# Mutating an antibody against a Loigolactobacillus chorismate mutase domain-containing protein

Our target was the chorismate mutase domain-containing protein from Loigolactobacillus: MLEAQRQEINQIDTQLTALFERRLAIAKEIASQKYQQQLPLTDVTREHQVIKQQCAQLKDPQLAPYLTDWYRSTMLLTKQYQAHVIQKLQHHSSIK

Here is the starting antibody Fv, its heavy (HC) and light (LC) chains each numbered sequentially: VH: QVQLVQSGAEVKKPGASVKVSCKAFGYFLILYGIHWVRQAPGQGLEWVGWINPEDGETNYAQKFQGRVTMTRDTSISTAYMELSRLRSDDTAVYYCARDLLGFYKPSAAEYWGQGTMVTVSS VL: DIQMTQSPSSVSASVGDRVTIACRASQSAERDLNWYQQRPGKAPQLLIYAYALLHSGVPSRFSGSGSGTDFTLTINSLQPEDFATYYCQQSYNGRLTFGGGTKLEIK

Predicted starting complex, target first:
């Protein structure tokens, strides 16, 4: 009797996937700007601020530890992708 | 600030070709696909095609296959669309637009150029 | 190619009204349905992508719904700036197609 719950989760996951793609597209833009300005990818202060801000938006504050871990994992994956973007730009710098 | 700036209006005779340029500002051209979309006077939007500026791979609408060529020059951050064997029904405003997601398959069009009027007549 | 059919082709409405525009695909576009607004003399602007996600800066009175072949754009509480032409577009299969457009006019 999990049919309705699974259908709702599938709908949520469809939206999460689209948002994940957009989040990484924005992260690519950020990485390219940091490459251009020769800034480091990691901004620990900014990362802590984002987690605090998003946790403050929770209707159920007991979810804060789960959202914190979710963002930490997401930020790690994002930085891995951003490193790939920067490598691509480094290879193309000789063309420009 | 992301901006796409297109070349100026063109007047052509039937049978000629036109090449429209689209210069990208505020980002690296190779990170996002470029759409080309046209709109005839008083008509709706029509997708012409898309190019991946990194490798030059293209997808064209079936209607334009064989008449359109999309290229780019990453050294000057510019994409191009060339339409050959022009007819009067090719009269339209031609837009370039940056892809929303920047993956190698086309998605939504996020940032649009100002449009280039191409008139094909006598 | 996936054909996109919009209805109605035009609609007249007043400020404050709720308007619904339909878009039907000839075969499934899954979630890859986008909506654009075009004001007269201007380039189009992206409103909604992935059938229901608002693009940055788009007011919350705009919403998208549907899936597969049947999609809807809804505008709650129309404002004067919303009188424009609206286009749906599928981006599912690498050859994008637009709907015919819906002109939203002031009554």
């Amino acid at each position: 009797m999990l049919e309705a719950q699974r259908q709702e989760i599938n709908q949520i996951d469809t939206q999460l996937t689209a948002l994940f793609e957009r989040r990484l597209a924005i992260a690519k833009e950020i990485a390219s700007q940091k490459y251009q300005q020769q800034l480091p990818l990691t901004d620990v202060t900014r990362e802590h601020q984002v987690i605090k801000q998003q946790c403050a938006q929770l209707k159920d504050p007991q979810l804060a530890p789960y959202l914190t871990d979710w963002y930490r994992s997401t930020m790690l994956l994002t930085k891995q992708y951003q490193a790939h973007v920067i490598q691509k730009l480094q290879h193309h710098s000789s063309i420009k | 600030q992301v901006q796409l700036v297109q070349s100026g209006a063109e007047v052509k005779k039937p049978g000629a070709s036109v090449k429209v340029s689209c210069k990208a500002f505020g980002y690296f051209l190779i990170l996002y696909g470029i759409h080309w979309v046209r709109q005839a006077p008083g008509q709706g939007l029509e997708w012409v095609g898309w190019i991946n500026p990194e490798d030059g791979e293209t997808n064209y609408a079936q209607k334009f296959q064989g008449r359109v060529t999309m290229t780019r020059d990453t050294s000057i951050s510019t994409a191009y669309m060339e339409l050959s064997r022009l007819r009067s029904d090719d009269t339209a405003v031609y837009y370039c637009a940056r892809d929303l997601l920047g993956f190698y398959k086309p998605s939504a069009a996020e940032y649009w150029g100002q449009g280039t009027m191409v008139t094909v007549s006598s | 190619d996936i054909q996109m059919t919009q209805s109605p082709s035009s609609v007249s409405a007043s400020v404050g009204d709720r308007v619904t525009i339909a878009c039907r695909a000839s075969q499934s576009a899954e979630r890859d349905l986008n909506w654009y607004q075009q004001r007269p003399g201007k380039a189009p602007q992206l409103l909604i992508y992935a059938y229901a996600l608002l693009h940055s800066g788009v007011p919350s009175r705009f919403s998208g719904s549907g899936s597969g072949t049947d999609f809807t754009l809804t505008i709650n509480s129309l404002q004067p700036e919303d009188f424009a032409t609206y286009y749906c577009q599928q981006s599912y299969n690498g050859r994008l197609t637009f709907g015919g457009g819906t002109k939203l006019e002031i009554k």

Every structure and binding effect here was computed rather than measured, so any could be mistaken.

## Round 1: HC Y32F

Let's begin in CDR-H1, where HC Y32 lay against target K28 and hydrogen-bonded to E29 and the backbone of A25. With phenylalanine there, the model found binding more likely, and this became the working design.

The ring stayed on K28 without either hydrogen bond, while HC R98 came near the like-charged target R22. Perhaps the hydroxyl's bonds had not repaid the cost of taking it out of water.

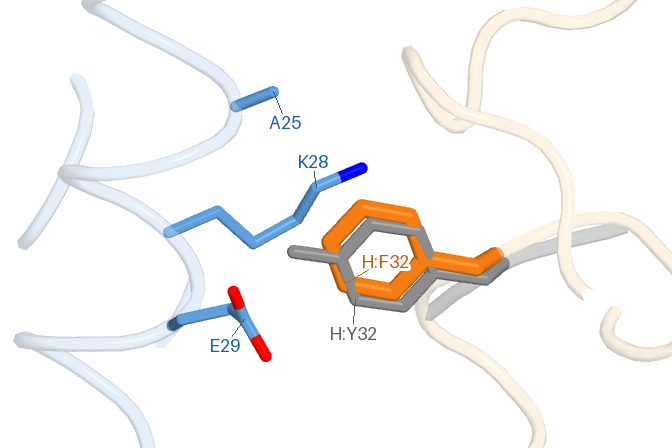
HC Y32F beside target A25, K28 and E29, with the old side chain gray, the new one orange and target residues blue. Dashes in these pictures mark polar contacts in a single prediction; the text counts only contacts that most of the models share.

## Round 2: HC Y27F/E54L and LC R31K/L53Y

HC Y27 grazed target E29, and HC E54 formed a salt bridge with target K88. LC R31 touched target T14, and LC L53 met target A18 and L19. Changing all four made binding far less likely, by the model, and the working design stood.

The variant could not be placed reliably. Leucine cannot form that salt bridge, which may have mattered, but we cannot single it out.

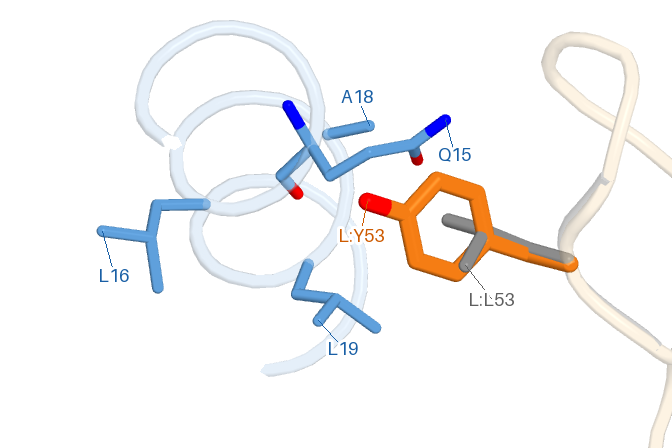
LC L53Y laid onto the earlier design's pose, with target Q15, L16, A18 and L19.

## Round 3: HC L29F/L100Y and LC E30G/Y51A

In CDR-H3, HC L100 rested on target R22 and hydrogen-bonded to it through the backbone. LC Y51 brushed target Q15, while HC L29 and LC E30 had no lasting contacts. The model rated this combination more likely to bind, so all four mutations went forward.

HC Y100 kept both interactions, the other three had no steady partner, and HC R98 no longer sat near target R22. An aromatic ring can suit arginine's flat, charged group, though the gain belonged to the whole set.

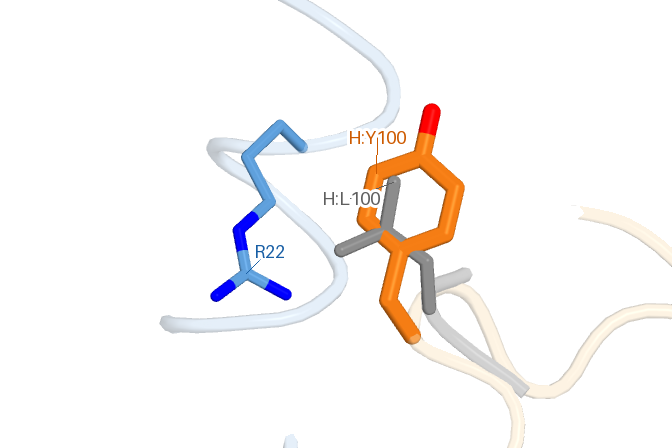
HC L100Y beside target R22.

## Round 4: HC F32Y/G33S/Y100L/L101E

HC F32 now touched target K28 and E29, HC G33 had no steady partner, and HC Y100 held target R22. HC L101 lay on target E21, its backbone bonded to K28. Mutated together, they left the antibody much less likely to bind in the model, and none was kept.

HC Y32 regained its bond to target E29, and HC L100 scarcely reached R22. HC E101 added contacts with target A25 and the R22 backbone, and HC F103 reached target L24. But the new glutamate sat near target E21, so repulsion plausibly contributed.

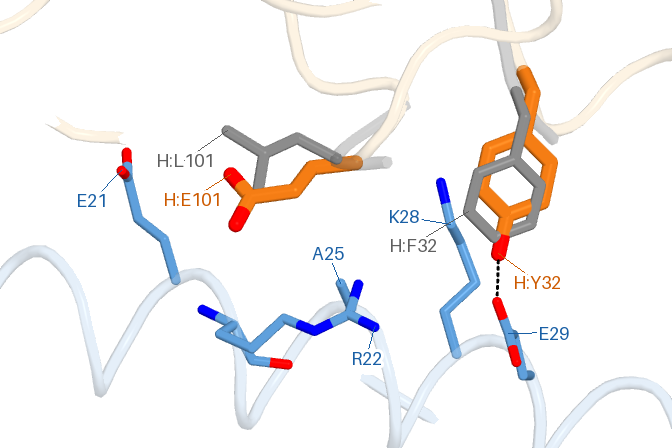
HC F32Y/L101E with target E21, R22, A25, K28 and E29.

## Round 5: HC I30S

Back in CDR-H1, HC I30 nestled against target K88, L89 and H92. A serine here was less likely to bind, by the model, so isoleucine stayed.

Serine held none of those contacts. HC F32 also lost its packing on target E29, as did HC E54 on target K88. A small polar side chain probably could not cover this patch.

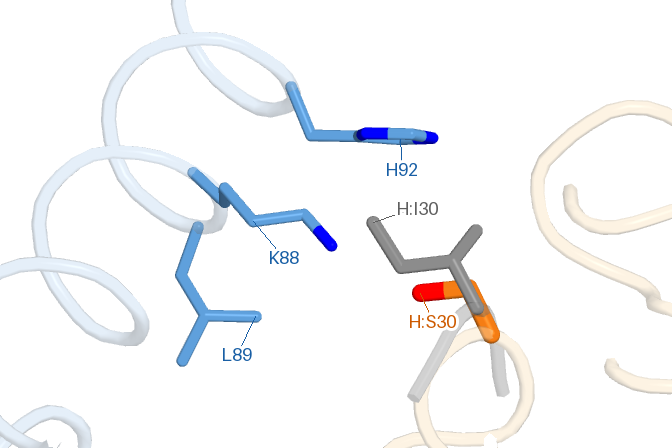
HC I30S with target K88, L89 and H92.

## Round 6: HC F32K

What about lysine in place of HC F32, the ring against target K28 and E29? Predicted binding became far less likely, and the mutation was dropped.

No dependable pose emerged. You might expect lysine to pair with E29, but it would also bring positive charge toward K28. Together with round 1, this suggested a preference for a nonpolar ring.

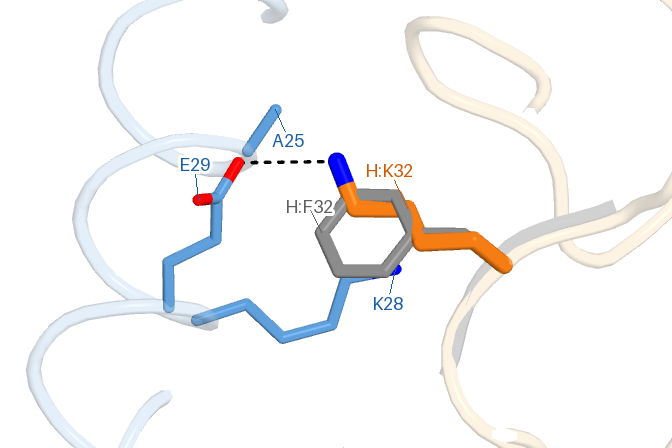
HC F32K with target A25, K28 and E29.

## Round 7: HC L31F

Next door, HC L31 touched target K28, V85 and L89, and its backbone hydrogen-bonded to K28. The model judged the phenylalanine variant less likely to bind, and leucine remained.

The ring kept those contacts and added target K88. Notice, though, that HC E54 lost its packing on K88, and HC L101 its backbone bond to target K28. The extra bulk may have disturbed its neighbours.

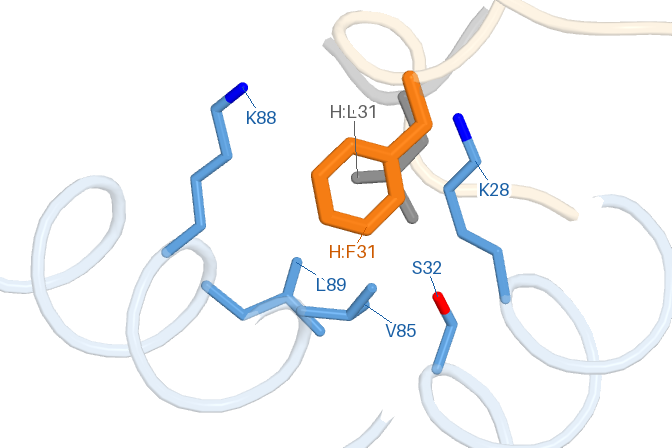
HC L31F with target K28, S32, V85, K88 and L89.

## Round 8: HC G26A/F28P/R98H and LC H55Y

HC F28 spread across target S32, Y35, Q36 and L89, and HC R98 made a salt bridge with target E29. HC G26 had no stable contact, and LC H55 skimmed target R22. This set was discarded as far less likely to bind, by the model.

Proline retained only S32, histidine lost the salt bridge, and the other two gained nothing. Losing both the broad ring and the charge pair was probably costly, though neither was tested alone.

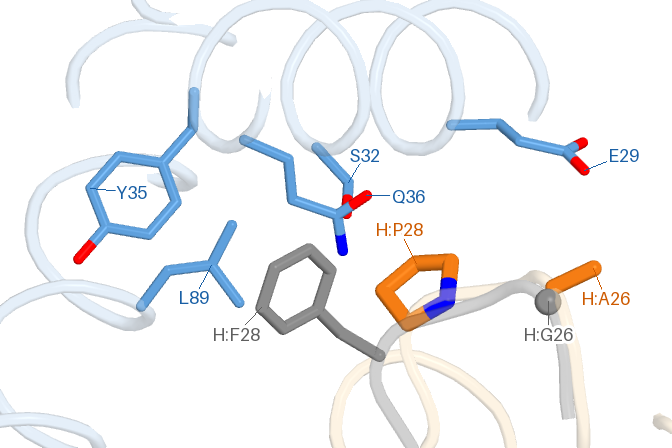
HC G26A/F28P with target E29, S32, Y35, Q36 and L89.

## Round 9: LC L53I

Over in CDR-L2, LC L53 sat against target A18 and L19. Isoleucine left the modelled likelihood of binding about the same, and the working design kept leucine.

The new side chain touched only L19. Apparently either hydrophobic shape could serve here.

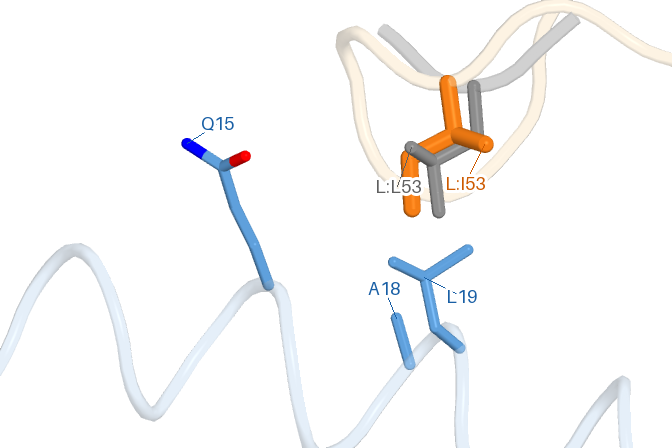
LC L53I with target Q15, A18 and L19.

## Round 10: HC F103I

HC F103, in CDR-H3, had no persistent target contact in the working design. Swapping it for isoleucine made the antibody more likely to bind, according to the model, and the mutation was carried forward.

Isoleucine only grazed target K88, so the contacts did not explain the gain.

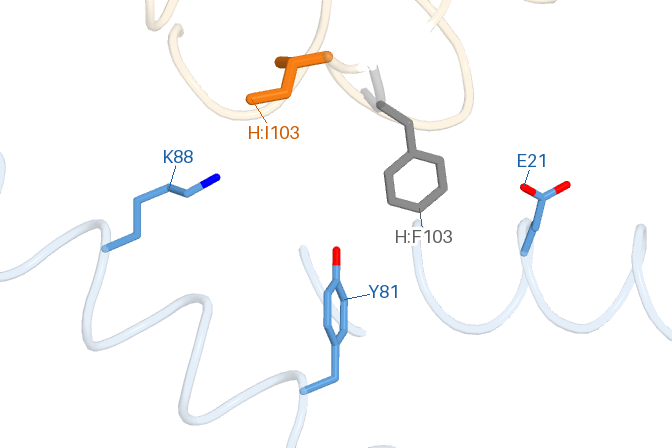
HC F103I with target E21, Y81 and K88.

## Round 11: HC I30Y/Y100Q/L101Y and LC L53I

HC I30 covered target K88, L89 and H92, while HC Y100 engaged target R22. HC L101 met target E21 and K28, and LC L53 touched target L19. With all four replaced, the model considered binding much less likely, and the working design was unchanged.

HC Y30 missed target K88, and HC L31 lost target V85. HC Q100 kept its hold on R22, while HC Y101 added R22 and LC I53 added target A18. A poorer fit in CDR-H1 may have outweighed those additions, but the cause was not isolated.

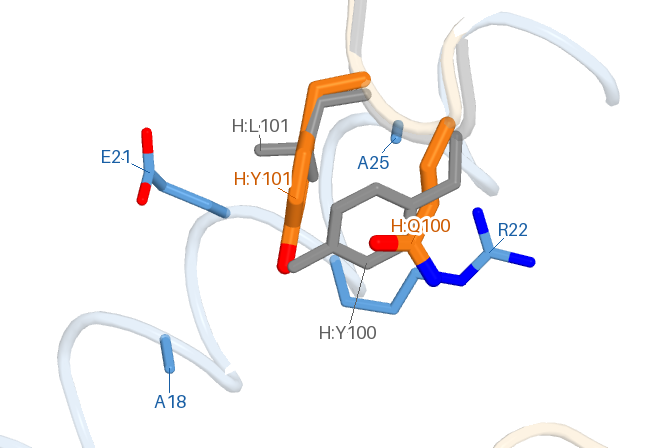
HC Y100Q/L101Y with target A18, E21, R22 and A25.

## Round 12: HC L31F

This mutation came up again, now alongside HC I103. HC L31 still lay against target K28, V85 and L89, with its backbone bond to K28. The variant was far less likely to bind, by the model, and was set aside.

Once more the ring reached target K88, and this time both HC I30 and HC E54 stopped packing against that lysine. Crowding would fit both results.

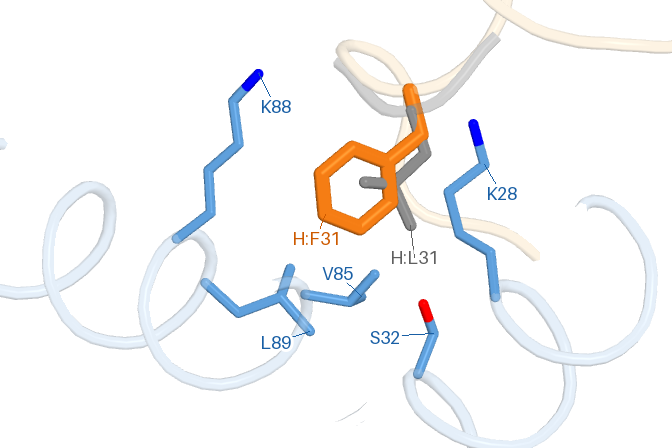
HC L31F among target K28, S32, V85, K88 and L89.

## Round 13: LC D32N

LC D32, in CDR-L1, made no consistent contact with the target. The model found the asparagine version about as likely to bind, and aspartate stayed.

Asparagine found no partner either, so the charge here probably mattered little.

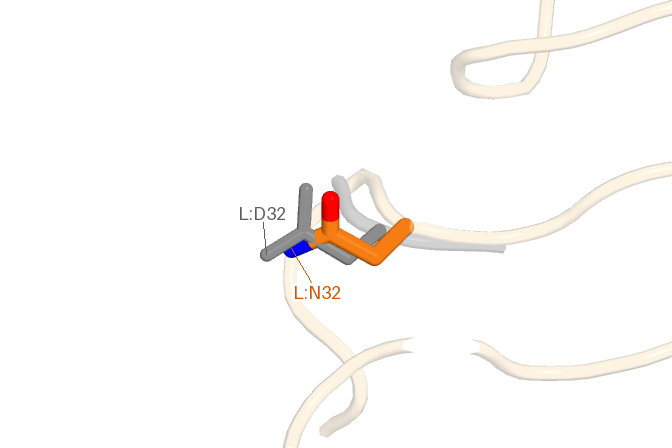
LC D32N, with no target residue near enough to draw.

## Round 14: HC F28Y/Y100L/I103F and LC A51P

HC F28 lay across target S32, Y35, Q36 and L89, and HC Y100 held target R22. HC I103 brushed target K88, while LC A51 had no regular contact. In the model, these mutations made binding far less likely, and none survived.

HC Y28 and HC L100 kept the same partners, HC F103 faintly touched target E21, K28 and Y81, and LC P51 gained nothing. Those contacts hardly explained the drop, although reversing round 10 may have contributed.

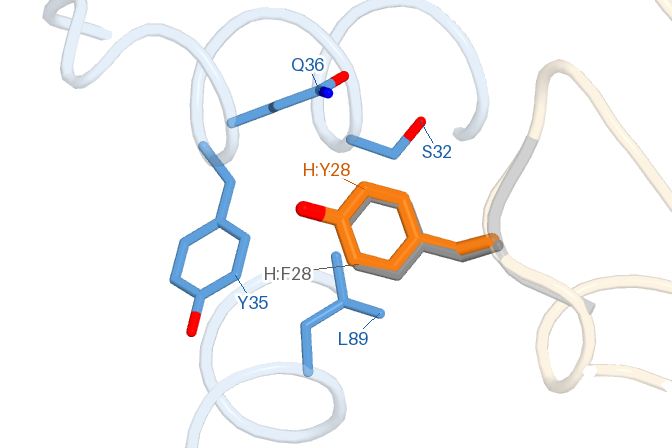
HC F28Y with target S32, Y35, Q36 and L89.

## Round 15: HC L101Q

HC L101 leaned on target E21 and bonded to target K28 through its backbone. Glutamine lowered the predicted likelihood of binding, so leucine was retained.

Glutamine preserved both interactions and even added a hydrogen bond to the E21 backbone. As with glutamate in round 4, partly burying a polar group may have cost more than the new bond returned.

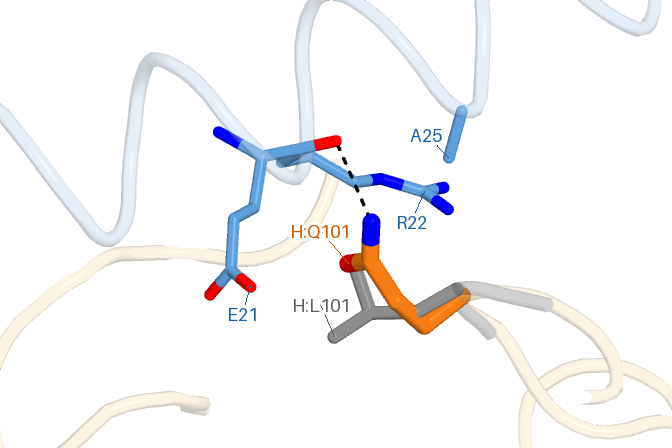
HC L101Q with target E21, R22 and A25.

## The resulting design: HC L29F/Y32F/L100Y/F103I and LC E30G/Y51A

The best design combined rounds 1, 3 and 10. By the model, it was far more likely to bind than the start, with moderate confidence in its interface.

Here is its sequence: VH: QVQLVQSGAEVKKPGASVKVSCKAFGYFFILFGIHWVRQAPGQGLEWVGWINPEDGETNYAQKFQGRVTMTRDTSISTAYMELSRLRSDDTAVYYCARDYLGIYKPSAAEYWGQGTMVTVSS VL: DIQMTQSPSSVSASVGDRVTIACRASQSAGRDLNWYQQRPGKAPQLLIYAAALLHSGVPSRFSGSGSGTDFTLTINSLQPEDFATYYCQQSYNGRLTFGGGTKLEIK

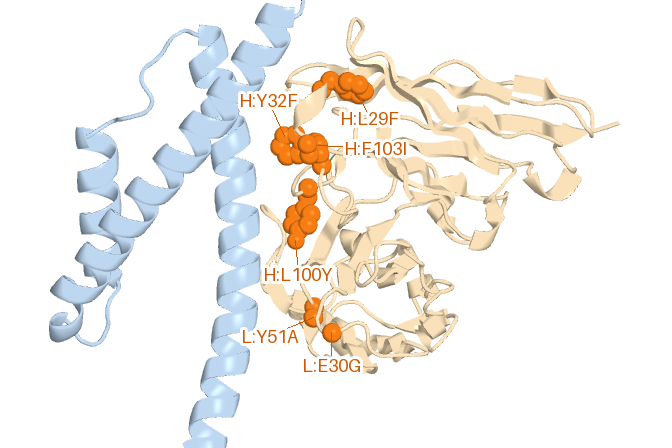
The whole final complex, with the target pale blue, the binder pale orange and side chains that differ from the start as orange spheres.

## What did this target want?

The predictions favored a closely fitted, nonpolar CDR-H1. That meant a ring at HC 28 across target S32, Y35, Q36 and L89, and isoleucine at HC 30 against target K88, L89 and H92. It also meant leucine at HC 31 and phenylalanine at HC 32, both against target K28.

In CDR-H3, they favored leucine at HC 101 and isoleucine over phenylalanine at HC 103. Tyrosine at HC 100 and the ring at HC 28 were supported only by combined mutations. The favored design also kept salt bridges from HC E54, R98 and E110 to target K88, E29 and R22, respectively, while LC R31, Y49 and L53 rested on target T14, R22 and L19.

The predictions argued against serine at HC 30, a bulky ring at HC 31, and polar or charged groups at HC 32 and HC 101, even where they offered an extra hydrogen bond.